The target was glycerol dehydratase from Bacillales.

Target sequence: MNKSSIYITILYNSALPPNQIQEVCAGLEEEGVPFLLQKWDKAGSFIELGKEAASRSPLEVGIGIDQNEDLCVHHDKLKQEEPYLQDKLQNGRTLGKNAARLIKGLPLSL

Starting minibinder sequence: SNMTLKEIVEEFRAVAEQLKEELRAQLRKGEISQEEAVRRLKEVMDKYWDMLQEVDEKGKRPYEVQFLLINTQVMLSFMQ

A model of the two together, with the target as the first chain:
């Protein structure tokens, strides 16, 4: 990974099952978008985590996943309550794939 | 009296794509760094983003989304 250039950050609540987090990552990997996976040990909604992840990301896009297994794709400049996408973690692979395709301007998968 | 949301996004797209091609040529020639190219793109984005925010028009979200996606796609093109 080129640490000074291009990736998106994924912030996820530390209580979440690792295999489901790996599915989000697999979705991004299928589309070739680099990411940085970071644990979040504090309280926070998936929207708050997504916005914070975006602010840390060189692409200004981030993914937040909370302890209720809700997740979003967000942008640093979007209004807090209006992320690009939101879904349940059970759909994490599709969400990760669609996050990557959204960034690349490709059609989204159902 | 001024540009609409749609016109701002369309102009931004054209300007950003042209700047992208110019910066890619300069990167290939070693005339600028990747960091400088990203900085130049962000300056253009910030200018047009401010213009978009100043428009007193309902229904900004679709145009804000389009705008940010264009910018992200242009920035991503400097990854290799």
């Amino acid at each position: 990974m080129n640490k000074s250039s291009i990736y998106i950050t994924i912030l996820y609540n530390s209580a979440l099952p690792p295999n489901q987090i790996q599915e989000v990552c697999a979705g991004l990997e299928e589309e070739g978008v680099p990411f940085l996976l970071q644990k979040w040990d504090k309280a926070g909604s998936f929207i708050e985590l997504g916005k914070e992840a975006a602010s840390r990301s060189p692409l200004e896009v981030g993914i937040g996943i909370d302890q209720n297994e809700d997740l979003c794709v967000h942008h640093d400049k979007l209004k807090q309550e209006e992320p690009y996408l939101q879904d349940k973690l059970q759909n994490g692979r599709t969400l990760g794939k669609n996050a990557a395709r959204l960034i690349k301007g490709l059609p989204l998968s159902l | 009296s001024n540009m609409t949301l749609k016109e701002i996004v369309e102009e931004f797209r054209a300007v950003a794509e042209q700047l992208k091609e110019e910066l890619r040529a300069q990167l290939r020639k070693g005339e600028i760094s990747q960091e400088e190219a990203v900085r130049r793109l962000k300056e253009v984005m910030d200018k047009y983003w401010d213009m978009l925010q100043e428009v007193d028009e309902k229904g900004k979200r679709p145009y804000e989304v389009q705008f940010l996606l264009i910018n992200t796609q242009v920035m991503l093109s400097f990854m290799q």

All structures and binding outcomes here were predicted by computer, not measured.

## Round 1: Leu68Glu

Leu68Glu replaced a leucine in binder helix 3 that rested against target His75, Lys77 and Leu78. Predicted affinity fell sharply, and the starting sequence remained the working design. The variant could not be placed reliably on the target, possibly because burying a charge there was costly.

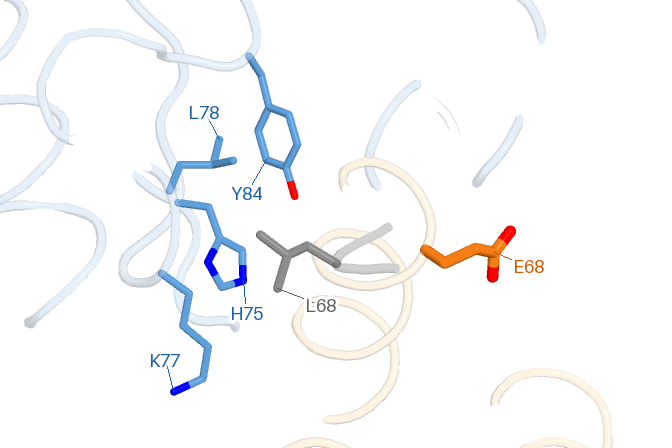
Leu68Glu overlaid on the earlier pose, with the old side chain gray, the new one orange, and target His75, Lys77, Leu78 and Tyr84 blue. Here and below, any dashes link polar atoms that lie close in one sampled model; the discussion ignores those that don't recur across predictions.

## Round 2: Leu41Phe

Leu41Phe enlarged a helix 2 residue that had no consistent target contact. The variant ranked far better and became the working design. Phe41 had no lasting contact either, but binder Lys42 now leaned on target Glu60. The ring may have acted indirectly, by adjusting how the binder's helices packed.

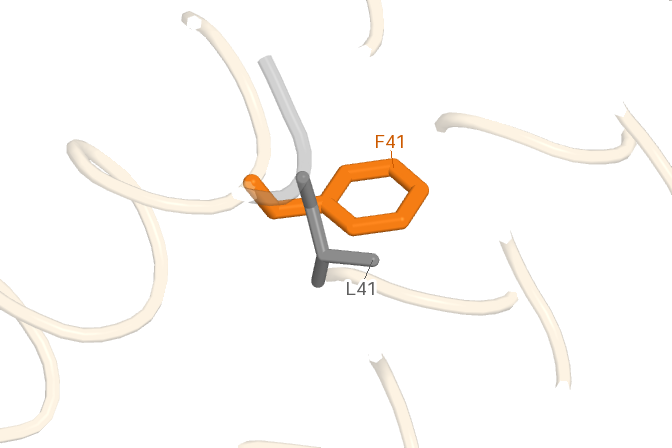
Leu41Phe, with no target residue near enough to show.

## Round 3: Glu43Lys

Glu43Lys reversed a charge on helix 2, at a position without sustained target contact. Predicted affinity was essentially unchanged, so Glu43 stayed. The lysine found no regular partner, which probably explained why the charge mattered little.

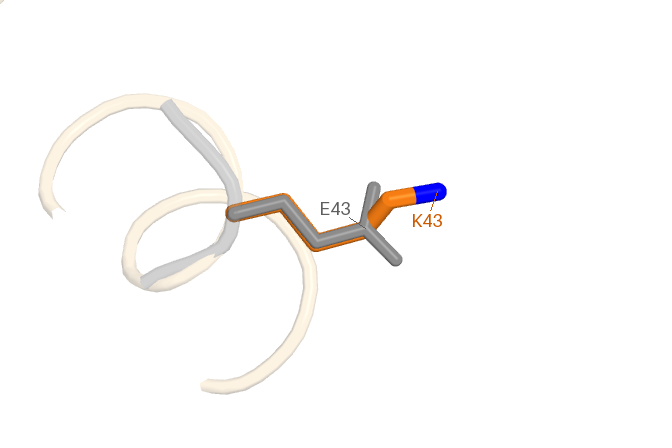
Glu43Lys, with no target residue within drawing range.

## Round 4: Thr72Leu

Thr72Leu altered a helix 3 residue that touched target Ile103. The variant was predicted to bind much more weakly and was dropped. Leu72 reached target Leu59 and Val61 as well as Ile103, while binder Asp46 came near the similarly charged target Glu60. Despite the added hydrophobic contacts, the extra bulk may have shifted the binder unfavorably.

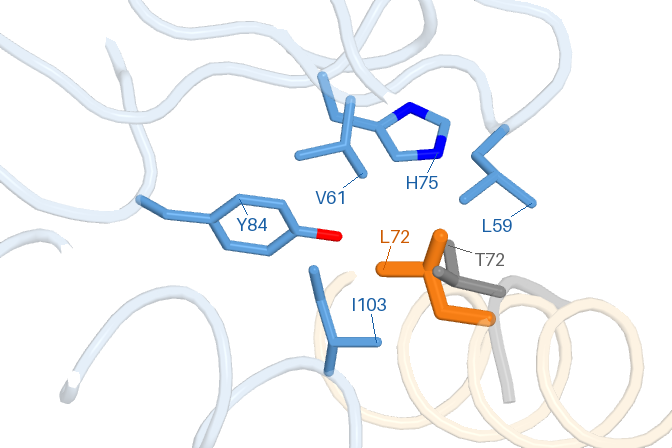
Thr72Leu among target Leu59, Val61, His75, Tyr84 and Ile103.

## Round 5: Val65Leu

Val65Leu lengthened a helix 3 side chain lying against target Tyr84. It ranked far worse than the working design and was set aside. Leu65 touched target Leu78 and Tyr84, and binder Gln73 met target Gly105, but binder Leu69 lost its contact with Tyr84. The longer side chain seemed to disturb its neighbor's fit.

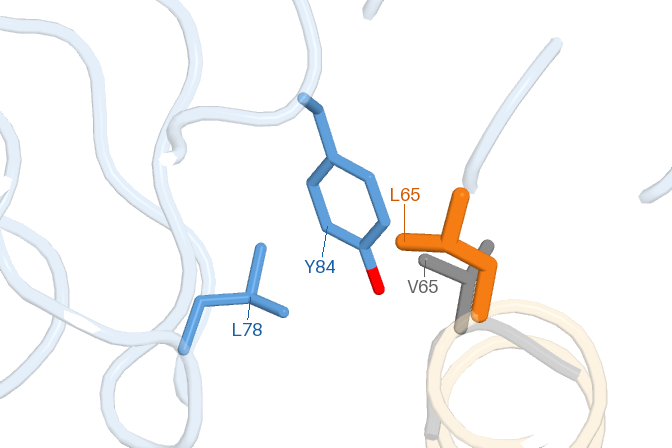
Val65Leu beside target Leu78 and Tyr84.

## Round 6: Gln73Tyr

Gln73Tyr put an aromatic ring on helix 3, where glutamine had contacted target Lys104. Predicted affinity fell steeply, and Gln73 was retained. The tyrosine still touched Lys104, so the contacts did not explain the loss.

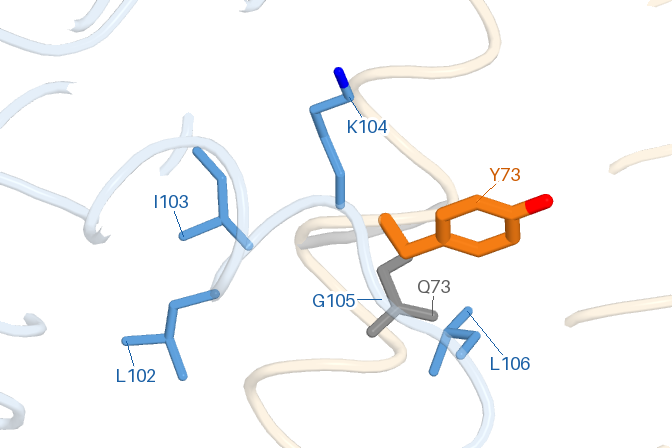
Gln73Tyr along the target stretch from Leu102 to Leu106.

## Round 7: Asn71Asp

Asn71Asp added a negative charge to a helix 3 residue that only grazed target Glu60 and His75. The mutation ranked far worse and was discarded. No dependable bound arrangement emerged. Repulsion from Glu60 was a plausible cause, since the side chain's shape hardly changed.

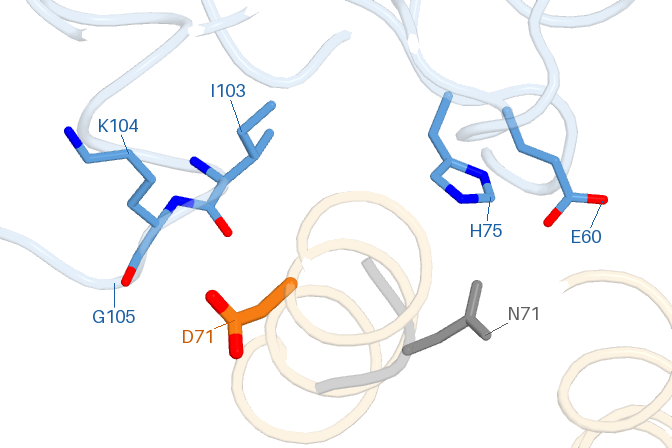
Asn71Asp overlaid on the working design's pose, near target Glu60, His75 and Ile103 to Gly105.

## Round 8: Trp49Glu

Trp49Glu exchanged a helix 2 ring, which lay against target Lys77, for an acidic group. Predicted binding was much weaker, so Trp49 stayed. The modelled complex was too uncertain to read. An opposite charge apparently could not replace a broad surface against the lysine's hydrocarbon stem.

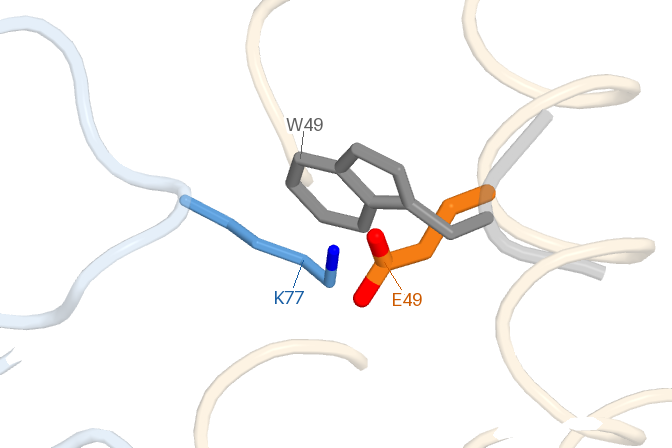
Trp49Glu overlaid on the working design's pose, beside target Lys77.

## Round 9: Leu69Ala

Leu69Ala shortened a helix 3 residue nestled against target Tyr84 and Leu102. Predicted affinity fell by a wide margin, and the mutation was dropped. Ala69 merely brushed target Leu102 and Ile103. Binder Leu68 picked up Tyr84, while binder Arg61 lost its packing against target Glu82. Alanine probably left the hydrophobic patch underfilled.

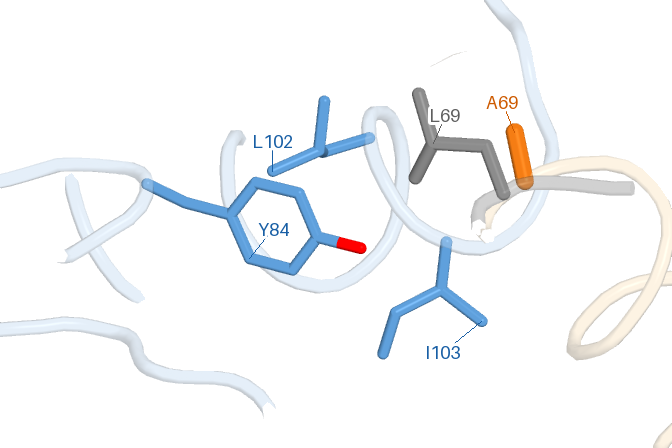
Leu69Ala facing target Tyr84, Leu102 and Ile103.

## Round 10: Leu68Ala

Leu68Ala trimmed the helix 3 leucine spanning target His75, Lys77 and Leu78. It ranked far worse and was not kept. Ala68 held only His75, and binder Val65 lost target Tyr84. Binder Thr72 gained hydrogen bonds to target His75 and the Leu59 backbone, and binder Met75 reached target Glu60, but these apparently did not offset the lost packing.

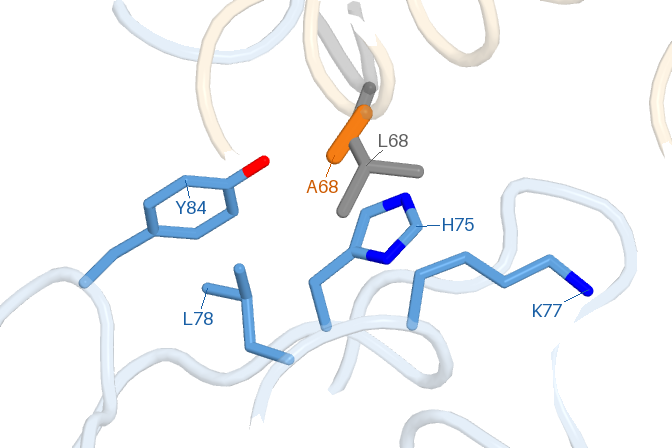
Leu68Ala with target His75, Lys77, Leu78 and Tyr84.

## Round 11: Leu68Thr

Leu68Thr put a small polar residue in place of the same leucine against target His75, Lys77 and Leu78. Predicted affinity held about level, and the working design kept Leu68. Thr68 touched His75 and hydrogen-bonded to target Tyr84. Binder Thr72 also reached target Val61, while binder Glu64 neared the like charge of target Glu82. The hydrogen bond, unavailable to alanine, may have compensated for reduced packing.

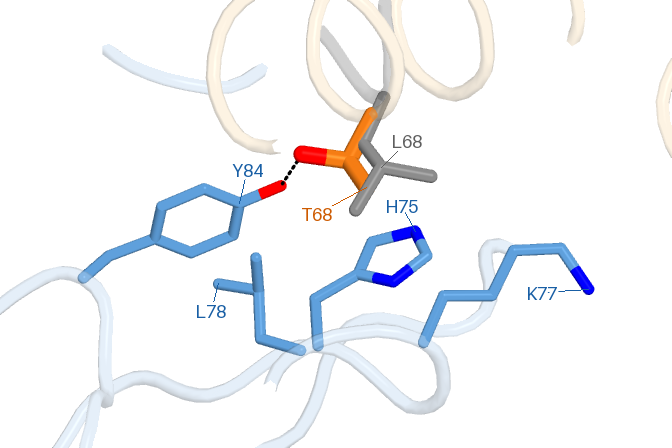
Leu68Thr surrounded by target His75, Lys77, Leu78 and Tyr84.

## Round 12: Glu35Ile

Glu35Ile replaced a helix 2 glutamate that skimmed target Ser5. The ranking hardly moved, so the mutation was not adopted. Ile35 sat more closely against Ser5, but a small polar partner probably offered little hydrophobic benefit.

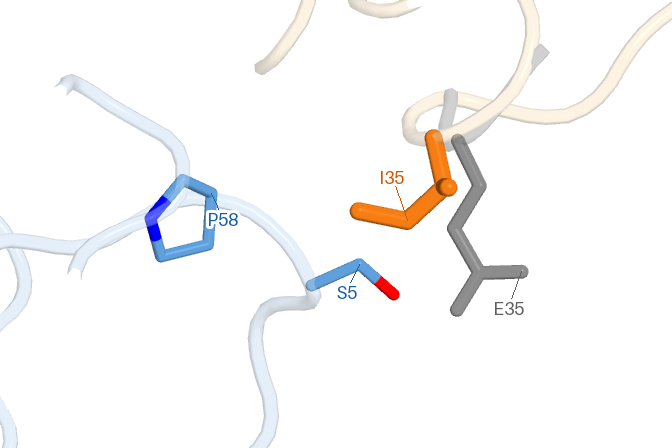
Glu35Ile near target Ser5 and Pro58.

## Round 13: Trp49Phe

Trp49Phe shrank the helix 2 ring resting on target Lys77. The variant was predicted to bind about as tightly as the working design, which kept Trp49. Phe49 preserved the contact, suggesting that a smaller aromatic face sufficed where glutamate had not.

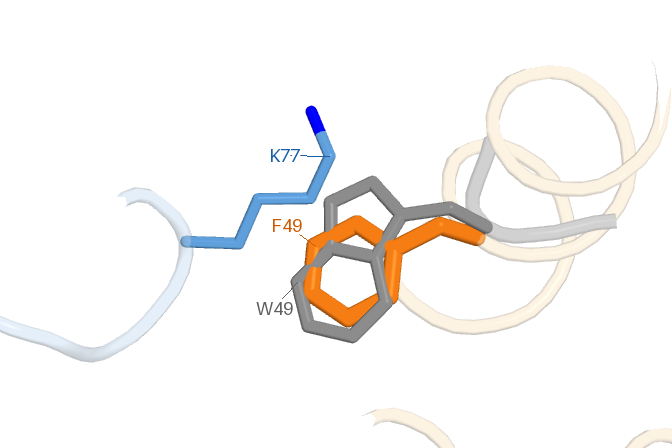
Trp49Phe against target Lys77.

## Round 14: Met79Tyr

Met79Tyr changed a residue near the end of helix 3 that contacted target Ile6 and Pro34. Predicted affinity fell, and Met79 stayed. Tyr79 kept Ile6 but lost Pro34, perhaps because a rigid ring followed the surface less well than flexible methionine.

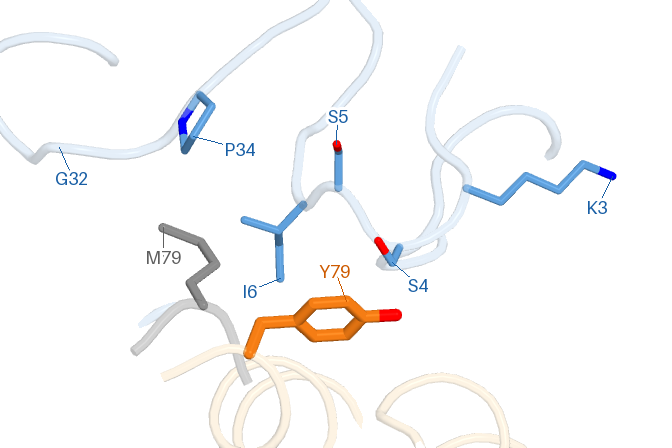
Met79Tyr near target Lys3 to Ile6, Gly32 and Pro34.

## Round 15: Asp46Ala

Asp46Ala removed the helix 2 carboxylate that formed a salt bridge with target Lys77. The variant ranked far worse and was rejected. Its position on the target became uncertain, consistent with the salt bridge helping to anchor the helix.

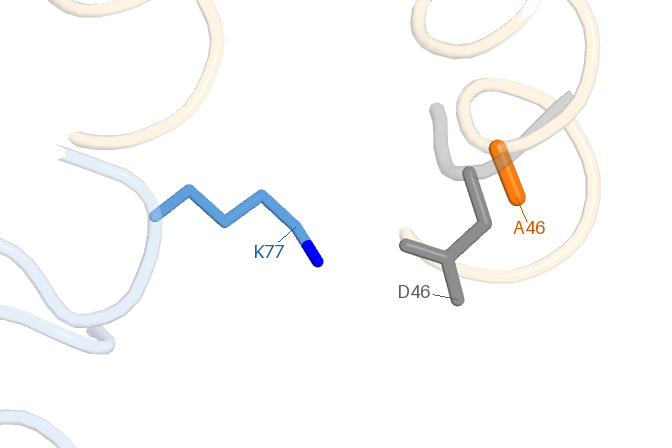
Asp46Ala overlaid on the working design's pose, next to target Lys77.

## Round 16: Asn71Ala

Asn71Ala removed the helix 3 amide that lightly touched target Glu60 and His75. Predicted affinity rose, and the mutation joined Leu41Phe in the working design. Ala71 made no persistent target contact, and binder Asp46 drew near the negative Glu60, so the contacts did not explain the gain. Alanine may have stabilized the helix or spared the burial of a poorly paired polar group, a cost aspartate would have increased.

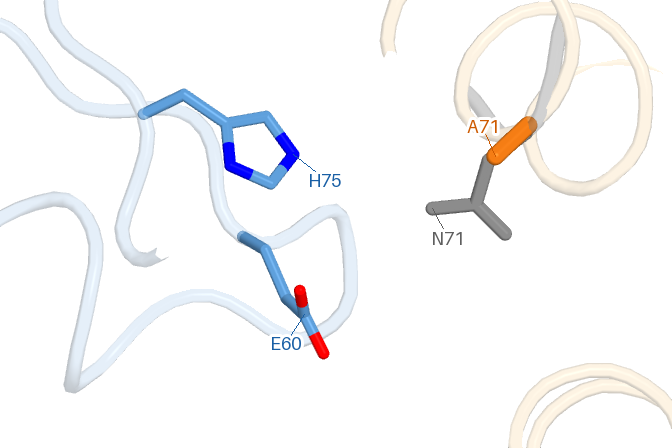
Asn71Ala opposite target Glu60 and His75.

## Round 17: Met75Leu

Met75Leu swapped a helix 3 residue lying on target Leu59. It ranked about level with the updated working design and was not carried forward. Leu75 kept that contact and binder Leu76 joined it, while binder Val38 lost target Ile6. Either hydrophobic side chain seemed able to cover Leu59.

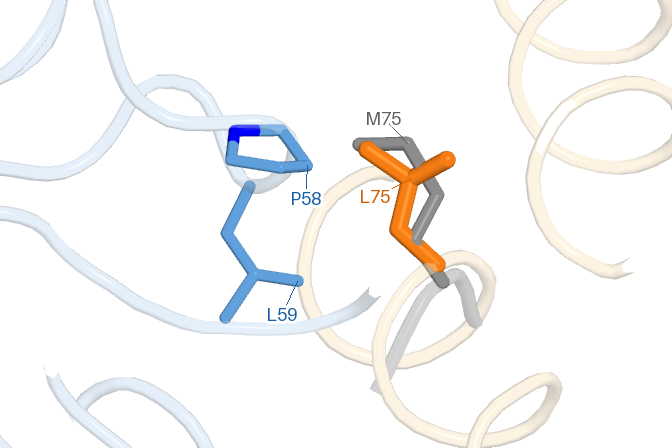
Met75Leu beside target Pro58 and Leu59.

## Round 18: Met45Arg

Met45Arg introduced a positive charge on helix 2, where methionine had touched target Lys77. Predicted affinity changed little, so Met45 stayed. Arg45 formed a salt bridge with target Glu60 but also lay against the positive Lys77. Binder Asp46 was no longer close to Glu60, and binder Val38 lost target Ile6. The gains and penalties may have cancelled.

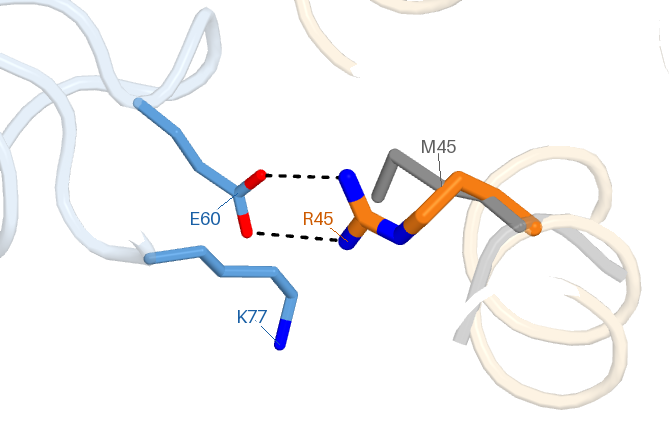
Met45Arg with target Glu60 and Lys77.

## The final design

The best design overall carried Leu41Phe + Asn71Ala and ranked far better than the starting sequence.

Final sequence: SNMTLKEIVEEFRAVAEQLKEELRAQLRKGEISQEEAVRRFKEVMDKYWDMLQEVDEKGKRPYEVQFLLIATQVMLSFMQ

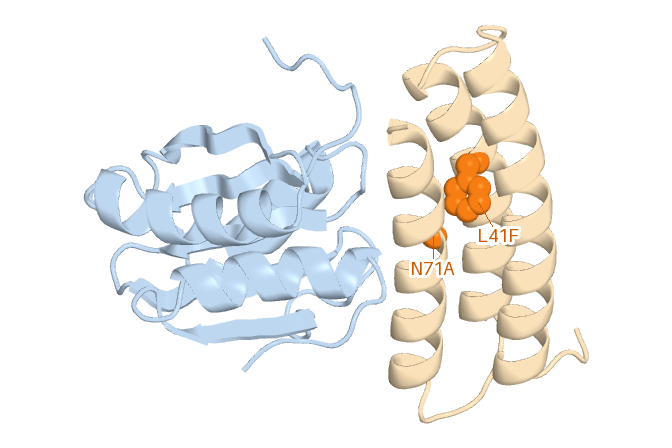
The final complex, with the target pale blue, the binder pale orange, and the side chains from Leu41Phe + Asn71Ala as orange spheres.

## What this target wants from a binder

The predictions favored a closely fitted, largely hydrophobic face on binder helix 3. Val65, Leu68, Leu69 and Thr72 covered the target surface around His75, Leu78, Tyr84, Leu102 and Ile103. Size appeared to matter in both directions, as leucine at 65 or 72 and alanine at 68 or 69 were strongly disfavored, although a hydrogen-bonding threonine was tolerated at 68. Further along, position 75 accepted methionine or leucine, while Gln73 and Met79 each outranked tyrosine. Binder Arg61 formed a salt bridge with target Glu82 but was never varied.

On helix 2, the predictions favored surrounding target Lys77 with an aspartate at 46, an aromatic ring at 49 and a long side chain at 45. The acidic residues tried at 49, 68 and 71 were all ones to avoid, even when close to that lysine. The preferred binder also had phenylalanine at 41 and alanine at 71, neither in lasting contact with the target, which suggested that the residues supporting the interface mattered too.